Interviewer: What chemical problem does this site pose for an antibody?

Designer: The target is a stress-response A/B barrel domain-containing protein from Salix. Its surface mixes oily side chains with polar and charged ones, so a binder has to fit its shape while making up for the water it displaces. Every structure and outcome here is a computed prediction, and no binding has been measured.

Interviewer: The target sequence is: MKGVVKHIVLAKFKEGVTKAEIEKLIKDYADLRNHIKQVKSFEWGTDVSIENLNQGFTHIFETTFATLEDRSAYVAHPDHVKFGTQLFPTLEKVIGIDFVPSPEP

The starting antibody Fv is: VH: EVQLVQSGAEVKKPGASVKVSCKASGYAFAIYTVHWVRQAPGQGLEWIGYILSQFGIITYRRKFQGRVTMTADTSTSTVYMELSSLRSEDTAVYYCARSQTLLGTGAPFAYWGQGTLVTVSS VL: DVQVTQSPSSLSASVGDRVTITCRSSQSLTRGYGQSYLSWYLHKPGKAPQLLIYEGSIRASGVPDRFSGSGSGTDFTLTISSLQPEDFATYYCQQSLNDPPTFGQGTKVEIK

The two are predicted to dock like this:
Amino acid sequence: MKGVVKHIVLAKFKEGVTKAEIEKLIKDYADLRNHIKQVKSFEWGTDVSIENLNQGFTHIFETTFATLEDRSAYVAHPDHVKFGTQLFPTLEKVIGIDFVPSPEP
Amino acid sequence: EVQLVQSGAEVKKPGASVKVSCKASGYAFAIYTVHWVRQAPGQGLEWIGYILSQFGIITYRRKFQGRVTMTADTSTSTVYMELSSLRSEDTAVYYCARSQTLLGTGAPFAYWGQGTLVTVSS
Amino acid sequence: DVQVTQSPSSLSASVGDRVTITCRSSQSLTRGYGQSYLSWYLHKPGKAPQLLIYEGSIRASGVPDRFSGSGSGTDFTLTISSLQPEDFATYYCQQSLNDPPTFGQGTKVEIK
Repeated sequence: MKGVVKHIVLAKFKEGVTKAEIEKLIKDYADLRNHIKQVKSFEWGTDVSIENLNQGFTHIFETTFATLEDRSAYVAHPDHVKFGTQLFPTLEKVIGIDFVPSPEP
Repeated sequence: EVQLVQSGAEVKKPGASVKVSCKASGYAFAIYTVHWVRQAPGQGLEWIGYILSQFGIITYRRKFQGRVTMTADTSTSTVYMELSSLRSEDTAVYYCARSQTLLGTGAPFAYWGQGTLVTVSS
Repeated sequence: DVQVTQSPSSLSASVGDRVTITCRSSQSLTRGYGQSYLSWYLHKPGKAPQLLIYEGSIRASGVPDRFSGSGSGTDFTLTISSLQPEDFATYYCQQSLNDPPTFGQGTKVEIK
């Protein structure tokens, strides 16, 4: 499906951030779709890899958009910015990657 | 309102160091990248490096590696750039600038300080 | 390092003129299906630089609509549709796709 944009966030939370705090942050992250119309879907999970290549990241978040314009509007949206100010201080590290699935050869 | 206010002009001798401050207000200080850019007389803009203090990420342009140190004090929302072993060609106006977006290491520079003139002369 | 080169280096124009400045990159600055990592700044003596255009064509907040950006890949253009007295300045393009971010050498616009 061309035009789908996938926004991937990998995260590791700092020591001392409680399970309850993490659960609230994840709930608030998921809730952004109720405030930001550009979000097509949101999923998250914890690492279940077995090859010891996760580089210490424990959580993955995927947000999907119809277009790059929608992704840009999401990133700039005041509610996304506000959520970012709550999330990023709790993280030890983060990787963000945006991609559009490549067309088949 | 986002504001970046820099320390005042400095006059230094060759071989000395200078430390320029950039005090931020109106935003969540530690989670936006702050860049440093300079302009020597008659020259264009030259990027020096950036600091993203939340994650301790600091990157210097290769030509300044070894002479520049960037630090942040979160309690005062202030970023510092120290340039050592000063030469006459380091005479320039030095600017701090904040990224347009959160984190923003690859984002354009949306907010700028007023600039700090550093003059290096005997 | 990715080089960006502006043309012309300077120009003189009258109030009301249409002015065009080009920026050429040594590598494509356009990713995927059209996002470009090219910005334009205005810089007046004694003042801080001001962001005018980002992502090749999007005007920054508060920038008059006489300023526009276009282009993709390696070639980008800043246009001032009707030059005003306050528009005399040096204009810089900047790429931010690759570290280190790099600026063009500048284009000085002088008003007659």

How do we tell the residues apart?

Designer: Antibody residues carry HC for heavy chain or LC for light chain, and all others are the target's. Numbering is sequential along each chain.

Interviewer: The first trial pairs HC I31L, in CDR-H1, with LC I58L, in CDR-L2. What do the isoleucines touch, and what follows?

Designer: Their contacts are unknown, since the starting design has no reliable placement on the target. The pair is expected to help and becomes the running best. HC Leu31 rests against Thr85 and Pro89, while LC Leu58 grazes Ser72. Moving a branch point may improve the fit, though either mutation could be responsible.

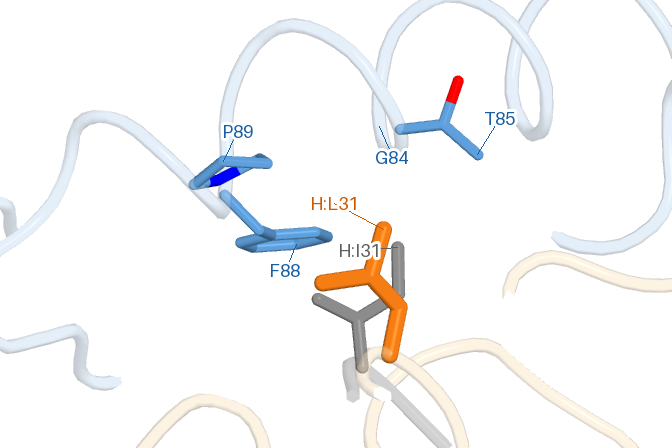
HC I31L near Thr85, Phe88 and Pro89, with the old side chain gray, the new one orange and target residues blue. Throughout, dashed lines are the polar contacts of just the one model drawn; a bond that most other predictions lack is treated as absent in the text.

Interviewer: What about HC T101L and HC L102E in CDR-H3, with LC G34K in CDR-L1?

Designer: HC Thr101 contacts Val75, HC Leu102 lies against Val81, Gly84 and Phe88, and LC Gly34 brushes Leu68. The combination is expected to hurt badly, so it is dropped. No dependable pose remains. A carboxylate would probably be costly to bury on that nonpolar helical patch, but the other mutations may contribute.

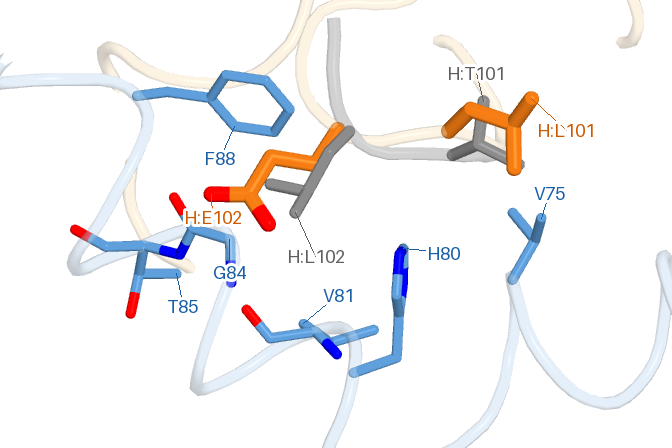
HC L102E and HC T101L, overlaid on the earlier pose, near Val75, Val81 and Phe88.

Interviewer: And HC L102Y with LC Y33F?

Designer: The leucine covers that same patch, and LC Tyr33, in CDR-L1, meets Ser102 and Pro103 near the target's C-terminus. This too is expected to hurt greatly. The antibody's placement becomes uncertain, perhaps because tyrosine is too bulky for the leucine's spot, though the lost LC hydroxyl could matter.

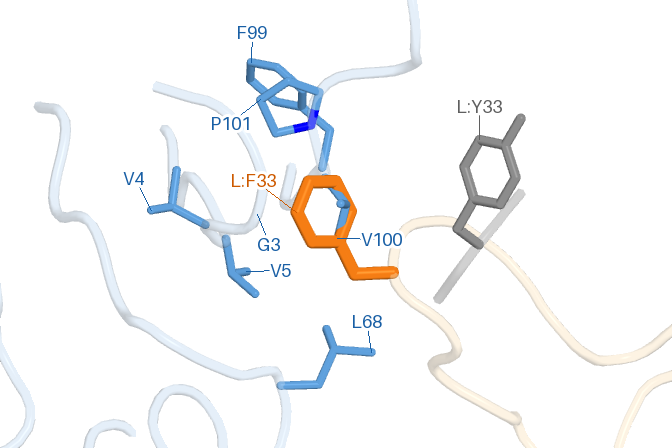
LC Y33F, overlaid on the earlier pose, near Leu68 and Val100.

Interviewer: How does HC A28V fare with LC Q35L?

Designer: HC Ala28, in CDR-H1, just reaches Thr85, and LC Gln35, in CDR-L1, skims Leu68 and Arg71. These mutations are expected to help, and both join the running best. HC Val28 now sits against Thr85 and LC Leu35 against Leu68, although LC Tyr33 loses Pro103. Closer nonpolar packing at either site may explain the gain.

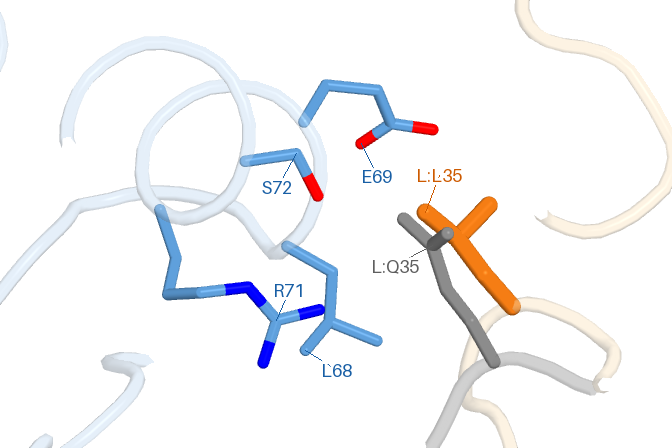
LC Q35L beside Leu68, Glu69, Arg71 and Ser72.

Interviewer: Next is HC L102Q with LC L35V.

Designer: One leucine covers Val81, Gly84 and Phe88, the other Leu68. Replacing both is expected to hurt severely. There is no trustworthy pose, but plausibly the amide suits the oily patch poorly, or valine falls short of Leu68.

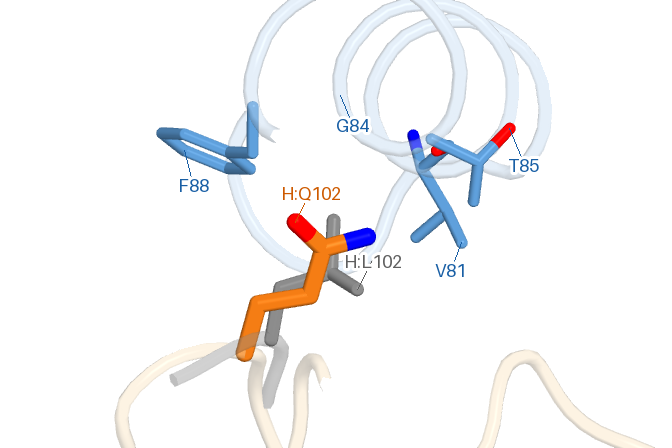
HC L102Q, overlaid on the earlier pose, near Val81, Gly84 and Phe88.

Interviewer: What happens with HC L31K and LC L35Y?

Designer: They replace the leucines on Thr85 and Pro89 and on Leu68, respectively, and are expected to hurt a great deal. The complex is no longer well defined. Buried charge or aromatic crowding could each be the cause.

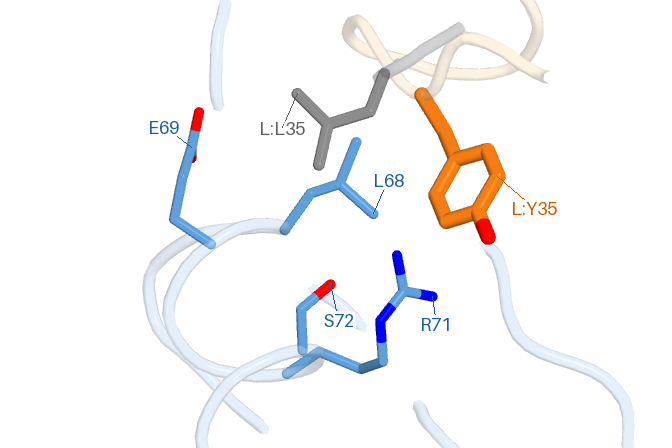
LC L35Y, overlaid on the earlier pose, near Leu68 and Arg71.

Interviewer: And LC Y33G with LC N98S?

Designer: LC Tyr33 now leans on Met1, while LC Asn98, in CDR-L3, has no consistent partner on the target. The pair is expected to hurt, so the running best stands. LC Gly33 lightly touches Leu68 and Val100, and LC Ser98 finds no steady contact either. The cost may come from lost tyrosine packing or an indirect effect on CDR-L3.

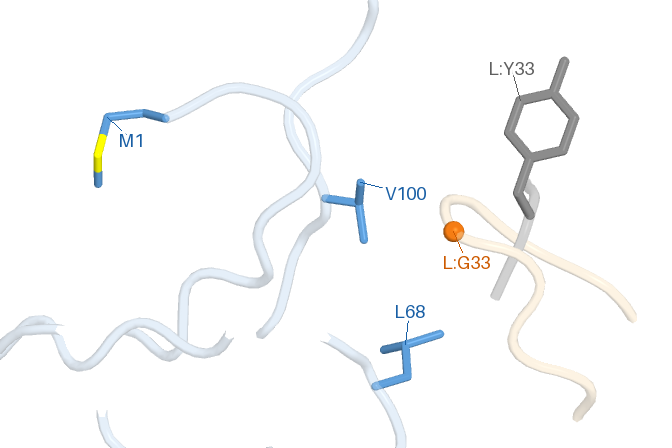
LC Y33G with Met1, Leu68 and Val100.

Interviewer: Take HC L31K, HC L102K and LC L58Y together.

Designer: The two HC leucines cover the helical stretch from Val81 to Pro89, and LC Leu58 brushes Glu69 and Ser72. This trial is expected to hurt heavily, leaving no credible pose. Two charges on a largely nonpolar surface are a likely cause, although the tyrosine's effect can't be separated.

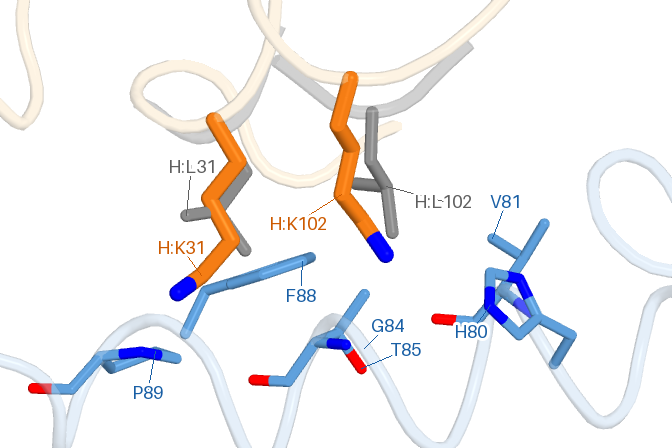
HC L102K and HC L31K, overlaid on the earlier pose, near Val81, Thr85, Phe88 and Pro89.

Interviewer: What of HC L31I, LC Y33G and LC L35Q?

Designer: Beforehand, HC Leu31 contacts Thr85 and Pro89, LC Tyr33 contacts Met1, and LC Leu35 contacts Leu68. The set is expected to help greatly and becomes the running best. HC Ile31 keeps both partners and adds Phe88. LC Gln35 lies against Leu68 and hydrogen-bonds to Arg71, which a leucine side chain cannot do. LC Gly33 grazes Leu68 and Val100.

Two of these restore starting residues, and the glycine also appears in a losing pair, so context seems to matter. Glycine may let the loop settle where glutamine can reach Arg71, but no single mutation can take the credit.

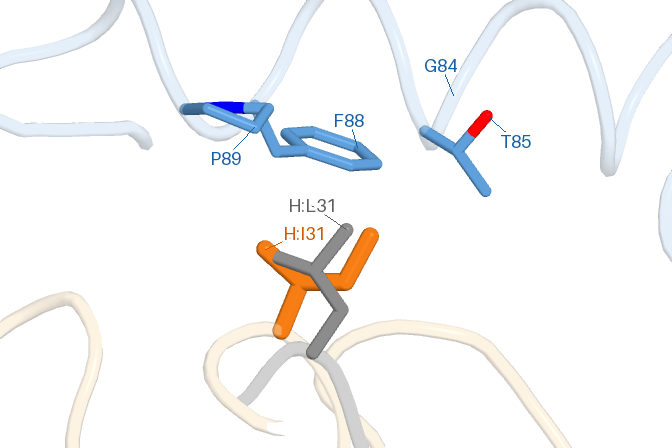
HC L31I beside Gly84, Thr85, Phe88 and Pro89.

Interviewer: From there, how do HC I31W, LC G33W and LC L58Q do?

Designer: HC Ile31 sits on Thr85, Phe88 and Pro89. LC Gly33 only skims Leu68 and Val100, as LC Leu58 does Ser72. The mutations are expected to hurt sharply. No reliable placement survives, possibly because the indole rings need more room than is available.

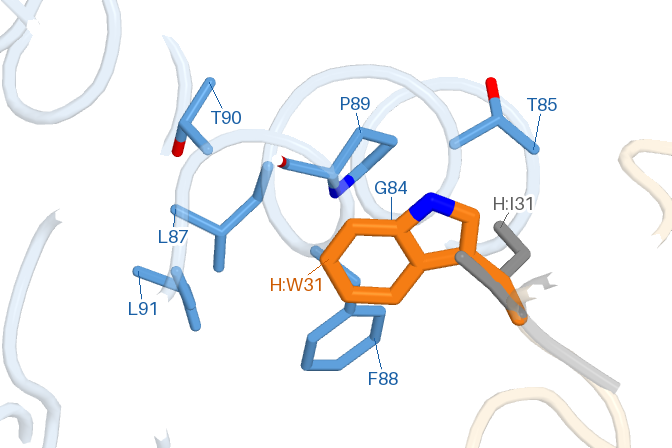
HC I31W, overlaid on the earlier pose, near Thr85, Phe88 and Pro89.

Interviewer: And HC I31S with HC F55K?

Designer: The isoleucine has those same helical partners, while HC Phe55, in CDR-H2, spreads over Leu91 and the strand residues Glu92, Lys93 and Val94. Swapping both is expected to hurt badly. The pose becomes uncertain, probably because serine and lysine cannot supply the same hydrophobic surface.

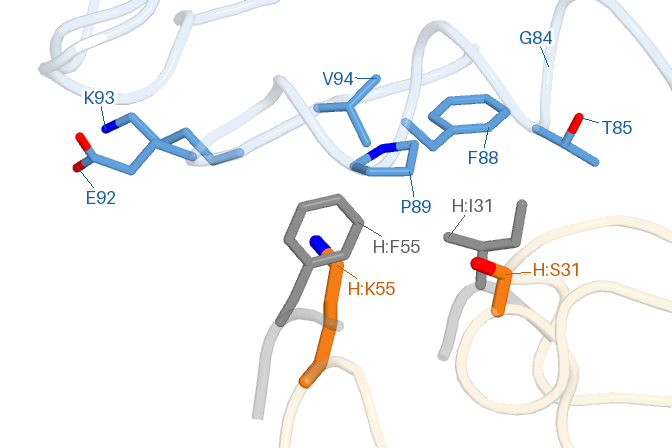
HC F55K and HC I31S with Thr85, Phe88, Pro89, Glu92, Lys93 and Val94.

Interviewer: Now HC V28L, HC I31T and LC G34R.

Designer: HC Val28 shares Thr85 with HC Ile31, and LC Gly34 just reaches Leu68. These are expected to hurt severely, with no clear pose left. Threonine branches like isoleucine but is smaller and polar, so branching alone may be insufficient. The larger leucine or arginine could also interfere.

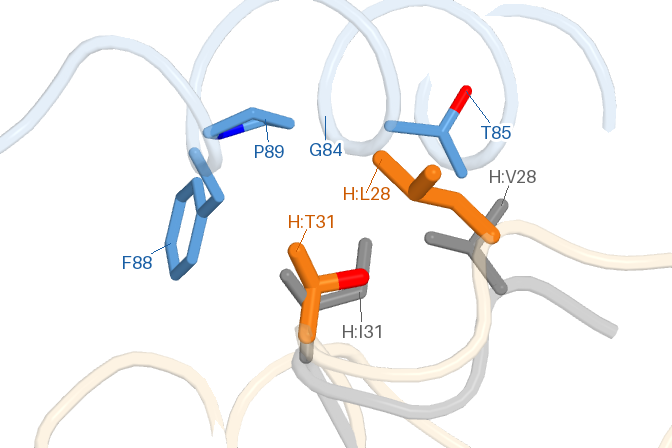
HC I31T and HC V28L near Thr85, Phe88 and Pro89.

Interviewer: What about LC G32R, LC G33I and LC L58H?

Designer: All three original contacts are light: LC Gly32 with Val100, LC Gly33 with Leu68 and Val100, and LC Leu58 with Ser72. The trial is expected to hurt greatly. LC Ile33 packs against Leu68 and Val100, and HC Gln54 gains a hydrogen bond to the Leu91 backbone, but LC Arg32 and LC His58 hold no steady contact. HC Thr101 loses Val75, and LC Glu55 loses its salt bridge to Arg71 and hydrogen bond to Ser72. Those losses presumably outweigh the gains.

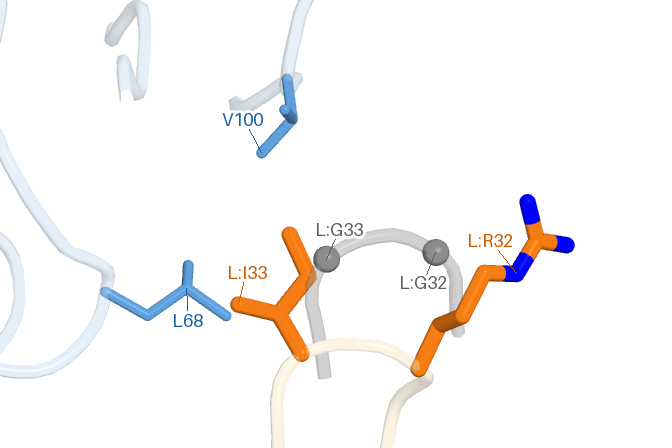
LC G33I and LC G32R beside Leu68 and Val100.

Interviewer: And LC G33Y with LC L58H?

Designer: The glycine and leucine start with those same light contacts, and again the change is expected to hurt a great deal. LC Tyr33 meets Met1, Leu68 and Val100, LC His58 has no stable partner, and HC Gln54 rests on Pro89 and hydrogen-bonds to its backbone. The same HC Thr101 and LC Glu55 contacts disappear. That casts suspicion on the shared histidine, but both trials also enlarge LC Gly33.

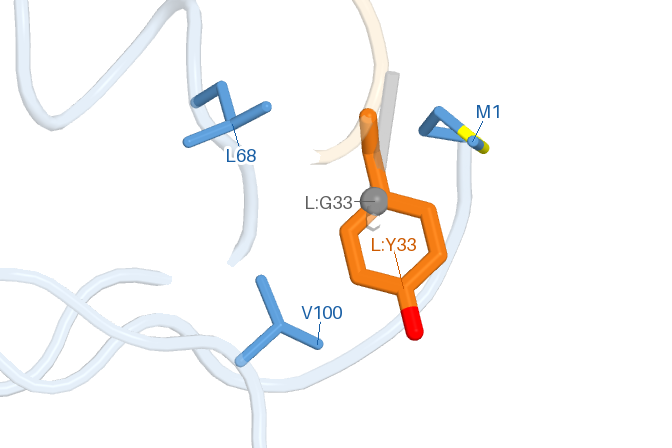
LC G33Y with Met1, Leu68 and Val100.

Interviewer: How about HC Q54L with HC L102Q?

Designer: HC Gln54, in CDR-H2, brushes Lys14, Phe88, Pro89 and Leu91, and HC Leu102 still covers Val81, Gly84 and Phe88. This exchange is expected to hurt heavily. The pose is unreliable, as in the earlier trial containing HC L102Q, which suggests that the patch disfavors an amide.

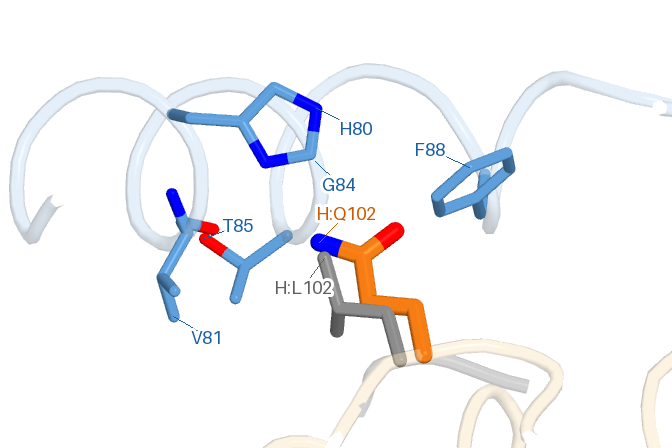
HC L102Q, overlaid on the earlier pose, near His80, Val81, Gly84 and Phe88.

Interviewer: What follows from HC V28Q, HC L102H and LC G32M?

Designer: The valine contacts Thr85, the leucine its usual patch, and the glycine, faintly, Val100. Together the mutations are expected to hurt badly. No contacts can be assigned, though a more polar replacement for HC Leu102 is again a plausible cause.

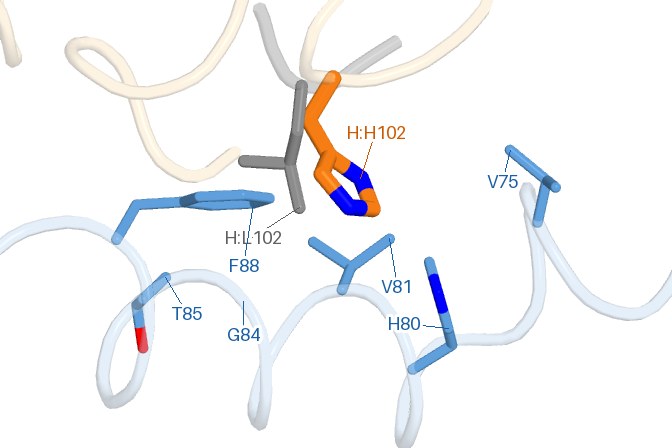
HC L102H near Val75, Val81, Gly84 and Phe88.

Interviewer: And HC V28Y with HC Q54W?

Designer: HC Val28 sits on Thr85, and HC Gln54 skims Lys14, Phe88, Pro89 and Leu91. The aromatic pair is expected to hurt severely. HC Tyr28 keeps Thr85, HC Trp54 meets Pro89 and hydrogen-bonds to the Phe88 backbone, and LC Leu58 gains Glu69. However, HC Ile31 loses Pro89, and HC Phe55 loses Leu91 and Glu92. The added bulk may displace neighbors that fit better.

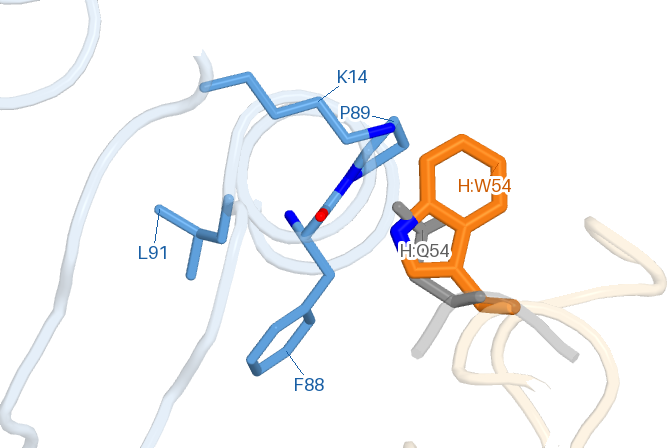
HC Q54W with Lys14, Phe88, Pro89 and Leu91.

Interviewer: Which design is best overall?

Designer: The running best formed by HC L31I, LC Y33G and LC L35Q. Its net differences from the start are HC A28V, LC Y33G and LC I58L, which together are expected to help greatly and give a confidently predicted interface. Its sequence is: VH: EVQLVQSGAEVKKPGASVKVSCKASGYVFAIYTVHWVRQAPGQGLEWIGYILSQFGIITYRRKFQGRVTMTADTSTSTVYMELSSLRSEDTAVYYCARSQTLLGTGAPFAYWGQGTLVTVSS VL: DVQVTQSPSSLSASVGDRVTITCRSSQSLTRGGGQSYLSWYLHKPGKAPQLLIYEGSLRASGVPDRFSGSGSGTDFTLTISSLQPEDFATYYCQQSLNDPPTFGQGTKVEIK

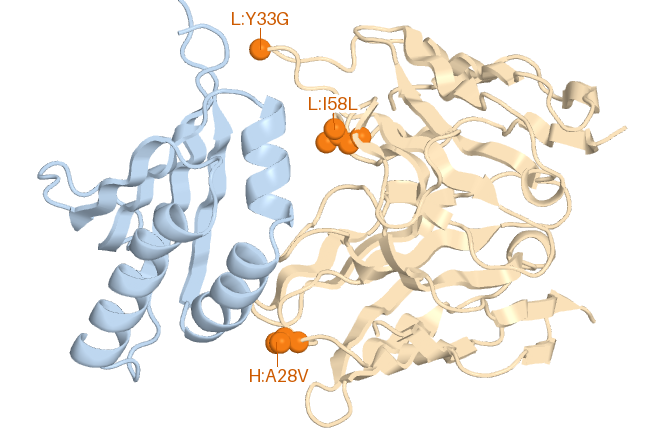
The whole final complex, with the target pale blue, the binder pale orange and side chains that differ from the start as orange spheres.

Interviewer: So what does this target want from a binder?

Designer: The predictions favor modest aliphatic side chains on the helical face: HC Val28 on Thr85, HC Ile31 on Thr85, Phe88 and Pro89, HC Leu102 on Val81, Gly84 and Phe88, and HC Leu103 on Phe88. HC Thr101 meets Val75, and the aromatic HC Phe55 covers Leu91 through Val94. Polar partners serve Arg71, through a hydrogen bond from LC Gln35 and a salt bridge from LC Glu55, which also hydrogen-bonds to Ser72. Nearby, the favored combination has LC Gly33 and LC Leu58.

Because the mutations come in groups, individual preferences are inferences. Still, the predictions argue against charged, polar or aromatic replacements for HC Ile31 and HC Leu102, and against bulk at the rim that gains a contact while dislodging established ones.